A phenylalanine on a loop stands out in this largely helical site on a phage-related protein from Bacillota. The binder is an 81-residue minibinder that meets it with two helices. All structures and binding outcomes here are computed, not measured.

Target: MTDHNDLVNHPSHYKKFNFEAIEVIDEVAPAFEPKLSFSIGNALKYILRAPFKGTTSQDLEKAVWYLKHAIKLLDVK

Starting design, the initial running best: NEEEEEIREFFRRLRRKIKKLFEKIIKSYDEMEEELLEEEEEDEEAIEEVKKIKRLLFEIRDLLFEIADRVEEENLEELNQ

A model of the two together, with the target as the first chain:
């Protein structure tokens, strides 16, 4: 199967927005309390990795899992 | 008071940053979907993957908003203790 799509010629520019996203995320991550920092940090990591890894939906599913886990930690209170 | 307003302003700015980030990411995938739909021979598997990615991005954005709202509420409650 010779599935050479045009993604190479239409790069989506995800590398550019990822640099800006990293700077925004670095400002966001300290806003959350230590009990949430592991879950939020991992979610943000997967969001930032997703455009680069070729397993984009898998990485985003992991981000969903970590964010739902963070919400469960808030609910225990 | 001044401390309460600082907390509220911090989380308003946080939500704005989240909104801008996701708008940019989703727009990129909207453009990719448009290109895939315009191809003479449509790649249904690729189109479905892009749609799935967008659904996940919307869900992640909403989860981040919920967490920001919950953390803001907790910070305001701690201020009053």
């Amino acid at each position: 199967m010779t599935d050479h799509n045009d993604l190479v010629n239409h790069p989506s520019h995800y590398k550019k927005f990822n640099f800006e996203a990293i700077e925004v995320i670095d400002e966001v991550a300290p806003a959350f309390e230590p009990k949430l920092s592991f879950s939020i940090g991992n979610a943000l990591k997967y969001i930032l990795r997703a455009p680069f890894k070729g397993t984009t939906s898998q990485d985003l599913e992991k981000a969903v899992w970590y964010l739902k886990h963070a919400i469960k930690l808030l609910d225990v209170k | 008071n001044e401390e309460e307003e600082e907390i509220r302003e911090f989380f308003r700015r946080l939500r704005r940053k989240i909104k801008k980030l996701f708008e940019k990411i989703i727009k990129s995938y909207d453009e990719m979907e448009e290109e895939l739909l315009e191809e003479e021979e449509e790649d249904e598997e690729a189109i479905e993957e892009v749609k799935k990615i967008k659904r996940l991005l919307f869900e992640i954005r909403d989860l981040l908003f919920e967490i920001a709202d919950r953390v803001e509420e907790e910070n305001l409650e701690e201020l009053n203790q």

## Mutant 1

What do Ile60Leu and Val71Ser do to the binder?

Prediction: Binding is stronger, and this mutant becomes the running best. Binder Leu60 keeps isoleucine's hydrophobic neighbours, the target's Ile47, Leu60, Ala63, Val64 and Leu67. Ser71 only grazes target Phe32, where valine rested, while binder Ala68 gains contact there. A subtly better fit is possible, but neither edit can be credited alone.

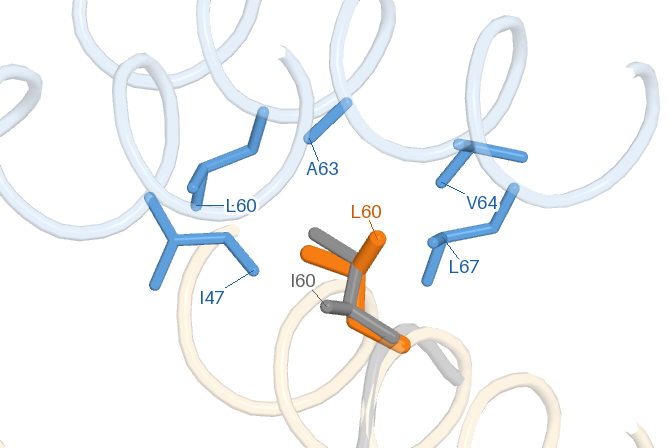
Ile60Leu among target Ile47, Leu60, Ala63, Val64 and Leu67, with the old side chain gray, the new one orange and target residues blue. Each close-up shows one of several predicted models, with close polar atoms joined by dashes; a bond that most other predictions lack is treated as absent in the text.

## Mutant 2

How does the binder fare with Lys17Leu and Asp43Gly?

Prediction: It comes out about level, and neither edit is kept. Binder position 17 trades a salt bridge with target Glu27 for hydrophobic contact with Val24, perhaps an even exchange. Loop position 43 has no lasting target contact either way.

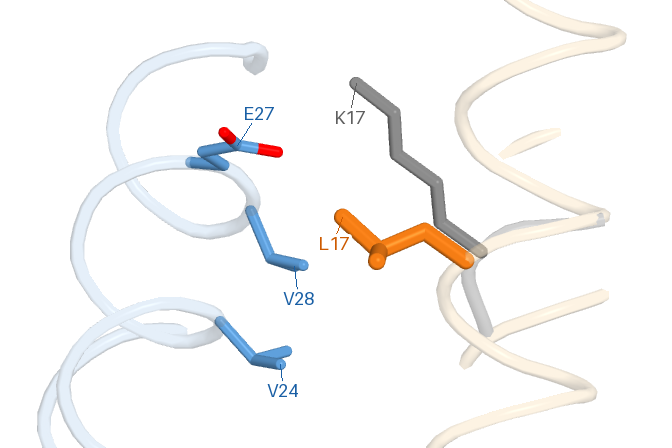
Lys17Leu beside target Val24, Glu27 and Val28.

## Mutant 3

What follows from Lys52Arg, Ile67Pro and Glu74Asp?

Prediction: Binding is far weaker, and the edits are dropped. The model cannot place this binder reliably. Binder Ile67 had nestled against target Phe32, Leu67, Ile71 and Leu74. Proline lacks the backbone NH a helix needs, making it a likelier culprit than the two charge-preserving swaps.

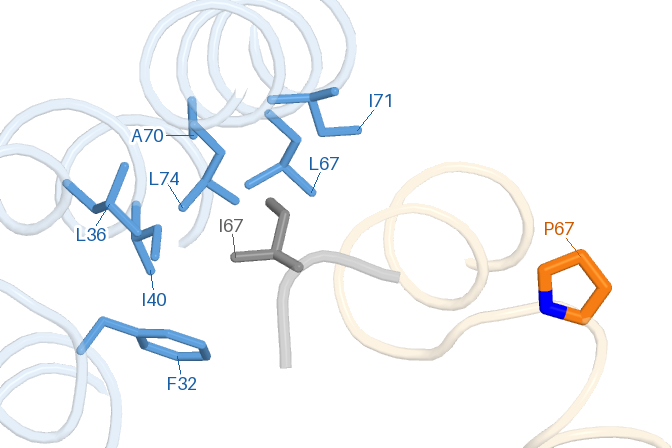
Ile67Pro laid onto the earlier design's pose, near target Phe32, Leu67, Ile71 and Leu74.

## Mutant 4

Do Leu14Val, Ile53Leu and Leu63Met change the outlook?

Prediction: The mutant comes out behind and is set aside. Binder Val14 loses leucine's contacts with target Val28, Ala31 and Phe32. Leu53 adds target Ser57, and Met63 exchanges target Lys68 for Ile71. Binder Glu49 also loses its hydrogen bond to Ser57. With changes so scattered, no single cause emerges.

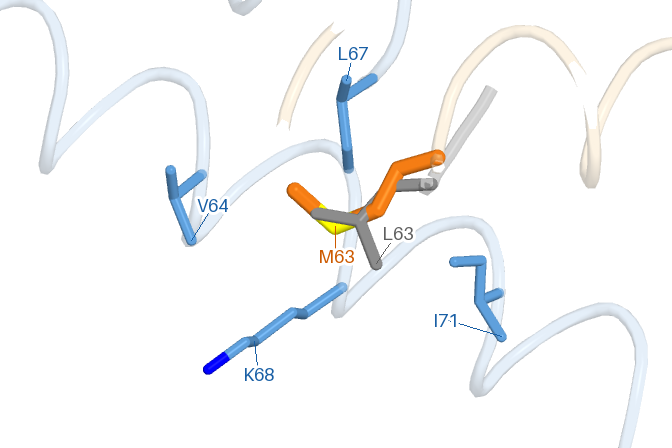
Leu63Met beside target Val64, Leu67, Lys68 and Ile71.

## Mutant 5

What happens with Glu66Arg and Arg70Ala?

Prediction: The pair is expected to hurt and is not kept. Binder position 66 still lies against target Ile71. Arg70, however, had a salt bridge with target Asp75 and a hydrogen bond to the backbone of Leu74. Alanine can make neither, which plausibly contributes.

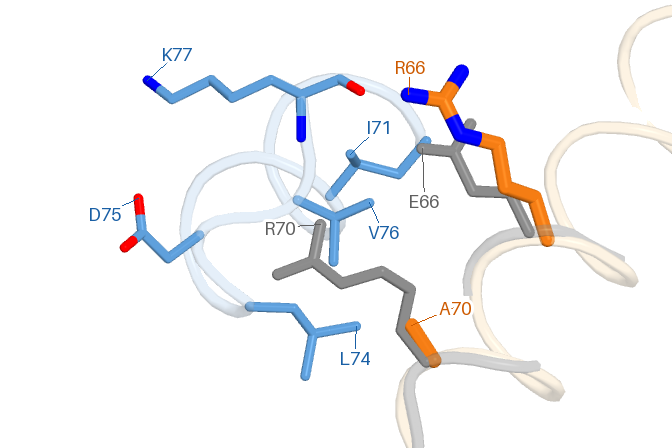
Arg70Ala and Glu66Arg near target Ile71, Leu74 and Asp75.

## Mutant 6

Where do Asp43Ser and Glu49Leu leave the design?

Prediction: It is less likely to bind, so the running best stands. Binder position 43 still makes no lasting contact. Glu49 hydrogen-bonded to target Ser57, which leucine merely brushes. An oily side chain may suit this polar spot poorly, though the edits are not separated.

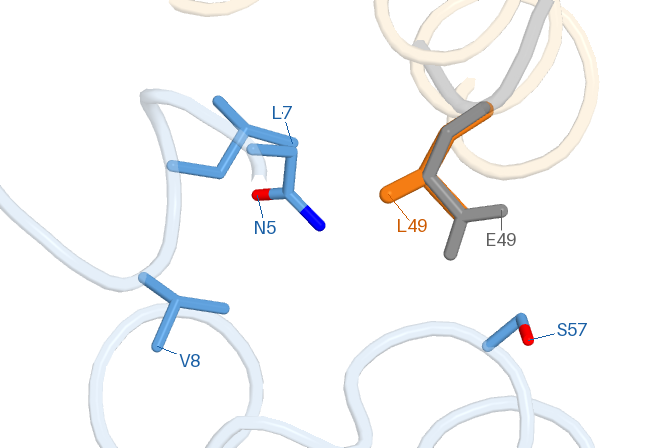
Glu49Leu with target Asn5, Leu7, Val8 and Ser57.

## Mutant 7

What is the effect of Leu60Ala with Glu74Gln?

Prediction: Binding is about unchanged, and the edits are left behind. Binder Ala60 hardly reaches the hydrophobic patch around target Ile47, Val64 and Leu67. Gln74 removes a negative charge near target Glu33. The effects may cancel, or both may be small.

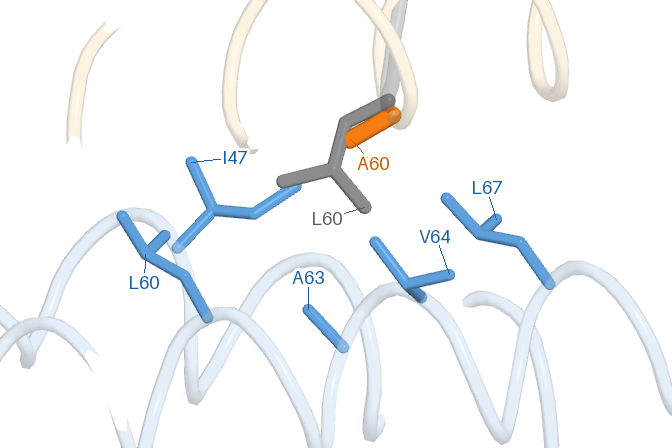
Leu60Ala facing target Ile47, Val64 and Leu67.

## Mutant 8

How do Leu14Ile, Val50Gln and Ile67Val compare?

Prediction: They make little difference and are not adopted. Binder Ile14 keeps leucine's contacts, and position 50 stays clear of the target. Val67 gives up target Leu67 and Leu74 but holds Phe32 and Ile71, so a smaller hydrophobic residue seems tolerable.

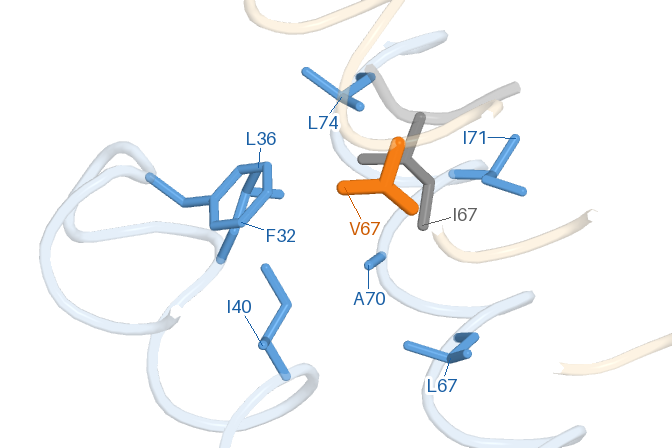
Ile67Val near target Phe32, Leu67, Ile71 and Leu74.

## Mutant 9

What comes of Phe10Lys and Leu14Val?

Prediction: The mutant comes out ahead and is the new running best. Binder Lys10 keeps contact with target Ala31 and adds a hydrogen bond to its backbone, which phenylalanine's ring cannot make. Val14 retains only target Phe32, which binder Phe11 now also meets. Since Leu14Val also appeared in the weaker mutant 4, its effect may depend on its companions.

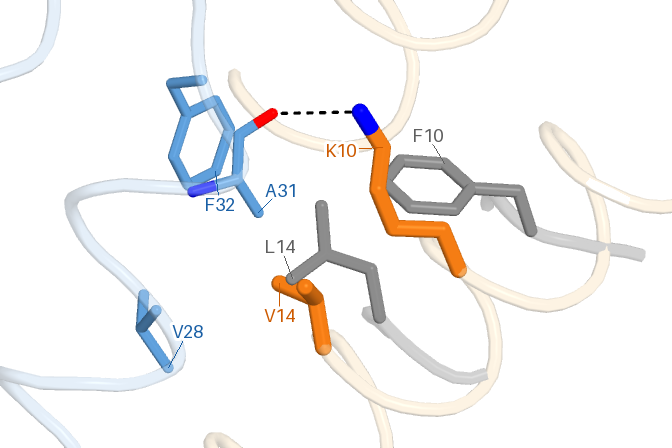
Leu14Val and Phe10Lys beside target Val28, Ala31 and Phe32.

## Mutant 10

How does the design respond to Leu64Ile and Ala68Tyr?

Prediction: It falls far behind, and both edits are discarded. Binder Ile64 still touches target Leu67, and Tyr68 reaches Val28 as well as Phe32. But binder Phe11 and Val14 lose Phe32, and Lys10 loses its bond to Ala31. The bulky ring probably crowds out the first helix.

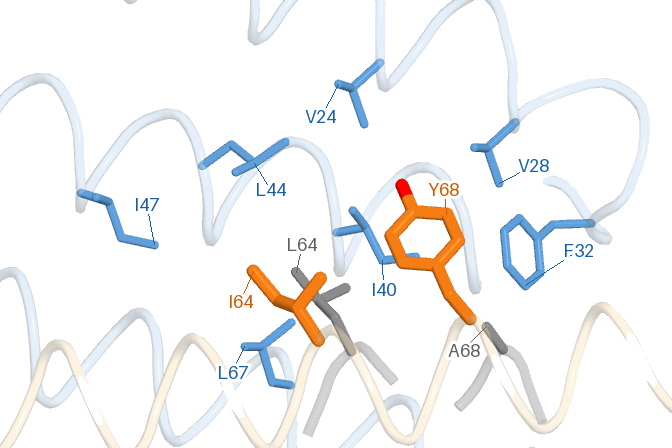
Leu64Ile and Ala68Tyr among target Val28, Phe32, Ile40 and Leu67.

## Mutant 11

What about Leu63Phe and Ala68Val?

Prediction: Binding holds about steady, and the running best stays. Binder Phe63 extends from target Leu67 to Lys68 and Ile71, while binder Glu59 loses its salt bridge with Lys68. Val68 keeps contact with target Phe32, suggesting room for a modest side chain.

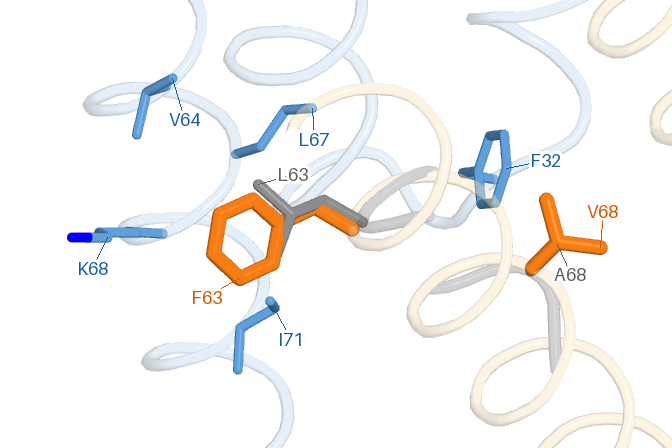
Leu63Phe and Ala68Val near target Phe32, Leu67, Lys68 and Ile71.

## Mutant 12

What do Met32Ile, Glu74Gln and Asn75Arg bring?

Prediction: The result is roughly a tie, so none is kept. Binder Ile32 meets target Leu7 and Pro11. Gln74 replaces like-charge proximity to target Glu33 with a hydrogen bond, and Arg75 only skims that loop. These favorable-looking contacts do not explain the flat outcome.

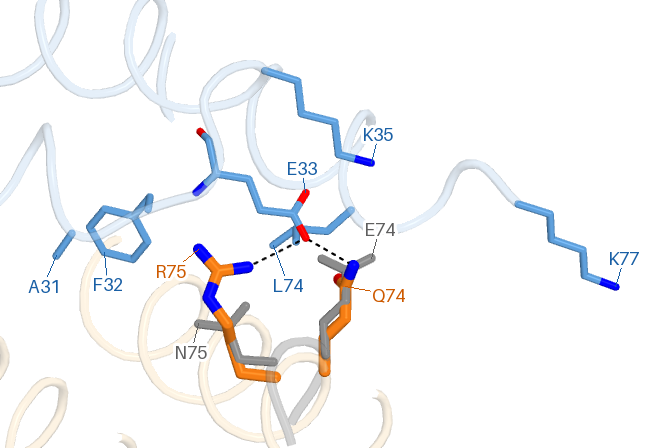
Glu74Gln and Asn75Arg near target Ala31, Phe32 and Glu33.

## Mutant 13

How do Ser28Tyr, Leu60Asn and Asn75Glu play out?

Prediction: This mutant is more likely to bind and takes over as the running best. Binder Tyr28 reaches target Phe17, with which serine had no lasting contact, and Tyr29 gains Pro51. Asn60 keeps most of leucine's neighbours and hydrogen-bonds to the backbone of target Leu60 and Val64, which may offset its polarity in a hydrophobic patch. Glu75 makes only glancing contact. The gain belongs to the three edits together.

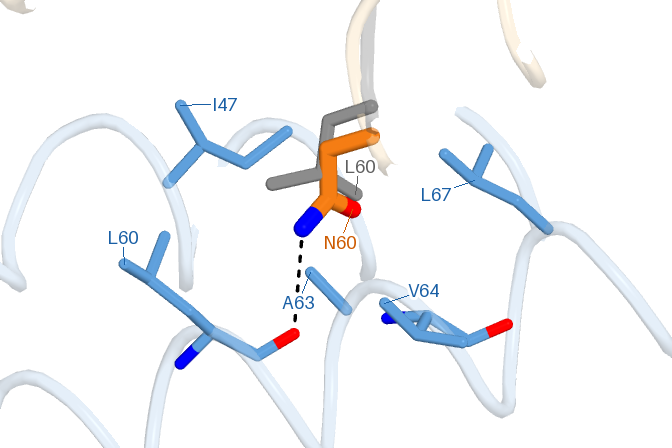
Leu60Asn among target Ile47, Leu60, Ala63, Val64 and Leu67.

## Mutant 14

What results from Phe11Ile, Tyr29Glu and Arg70Pro?

Prediction: Binding is much weaker, and the edits go no further. No reliable complex emerges. Binder Phe11 had touched target Phe32, Tyr29 had touched Pro51, and Arg70 had paired with Asp75. Proline may disrupt the second helix, though losing the aromatic rings could also matter.

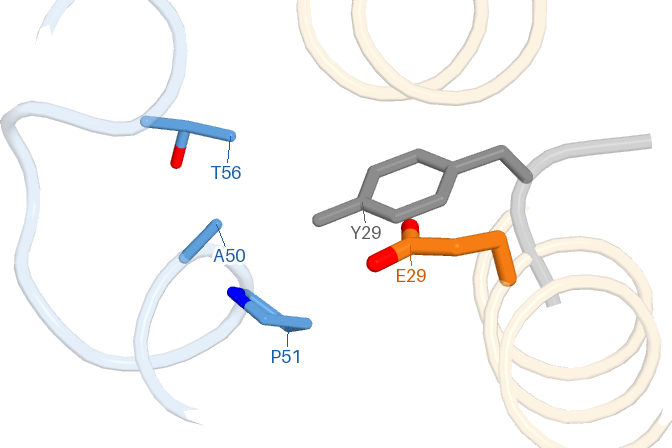
Tyr29Glu near target Ala50, Pro51 and Thr56.

## Mutant 15

Do Lys17Arg and Ser71Val shift the balance?

Prediction: They neither help nor hurt appreciably and are not retained. Binder Arg17 preserves the salt bridge with target Glu27. Val71 touches target Leu74 as well as Phe32, while binder Ala68 loses Phe32. Either small residue seems acceptable at 71.

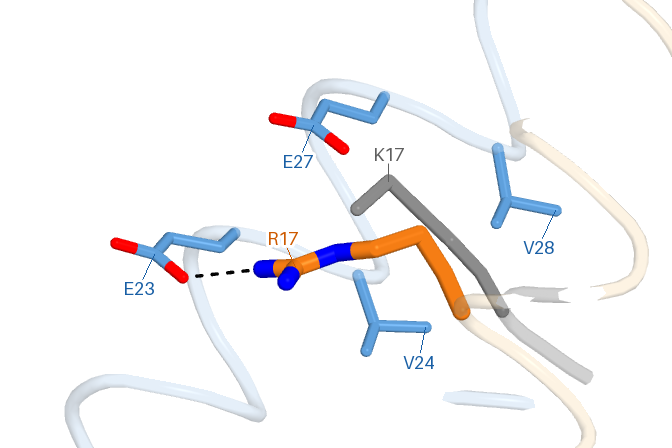
Lys17Arg beside target Val24, Glu27 and Val28.

## Mutant 16

Where do Leu57Phe and Glu74Tyr lead?

Prediction: The design stays about even, leaving the running best in place. Binder Phe57 keeps target Leu60 and adds Ile47 and Pro51, but binder Tyr29 loses Pro51, so one ring may simply replace another. Tyr74 rests against target Lys77 and removes the like charge near Glu33.

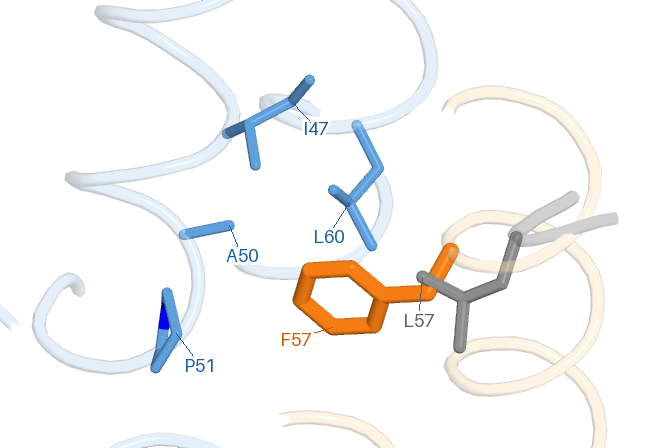
Leu57Phe among target Ile47, Pro51 and Leu60.

## Mutant 17

What changes with Phe11Tyr, Glu49Asp and Glu59Ala?

Prediction: Binding is much the same, and the edits are not taken up. Binder Tyr11 keeps a ring against target Phe32. Asp49 loses the hydrogen bond to target Ser57, and Ala59 loses Val64 and the salt bridge with Lys68. These polar links appear dispensable here.

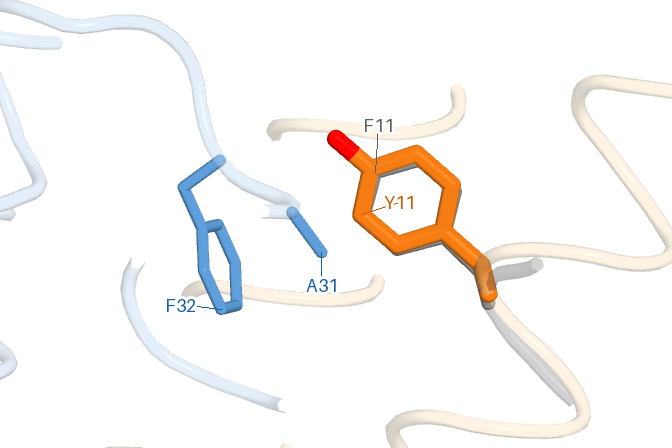
Phe11Tyr beside target Ala31 and Phe32.

## The overall best

Mutant 13 is the overall best, with far stronger predicted binding than the start and a confidently modelled interface. It carries Phe10Lys, Leu14Val, Ser28Tyr, Ile60Asn (by way of leucine), Val71Ser and Asn75Glu.

Final design: NEEEEEIREKFRRVRRKIKKLFEKIIKYYDEMEEELLEEEEEDEEAIEEVKKIKRLLFENRDLLFEIADRSEEEELEELNQ

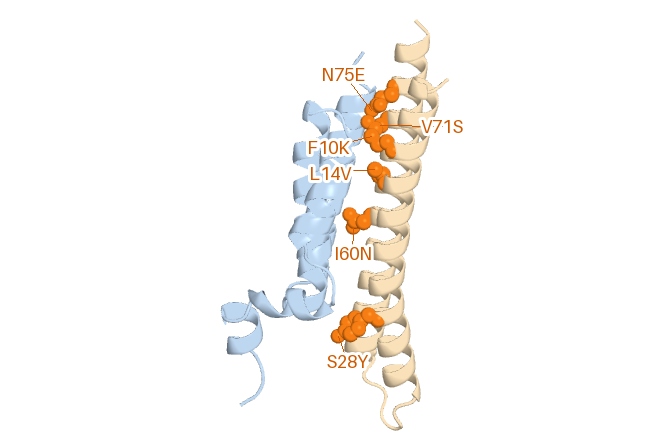
The whole final complex, with the target pale blue, the binder pale orange and side chains that differ from the start as orange spheres.

## What this target wants

The predictions favor surrounding target Phe32 from both binder helices, with an aromatic at 11, aliphatic residues at 14 and 67, and small ones at 68 and 71. Hydrophobic residues at binder 56, 57, 63 and 64 cover the target helix running through Leu60, Val64 and Leu67.

The best modelled design also has Lys10 and Asn60 bonding to target backbone, Tyr28 against target Phe17 and Arg70 paired with target Asp75, although none was tested alone. Binder positions 17 and 74 accept varied chemistry.

The predictions argue against proline in the second helix and a large ring at binder 68, and more tentatively against alanine at 70 or leucine at 49. Extra contacts alone often leave predicted binding unchanged, particularly when a neighbour loses its own.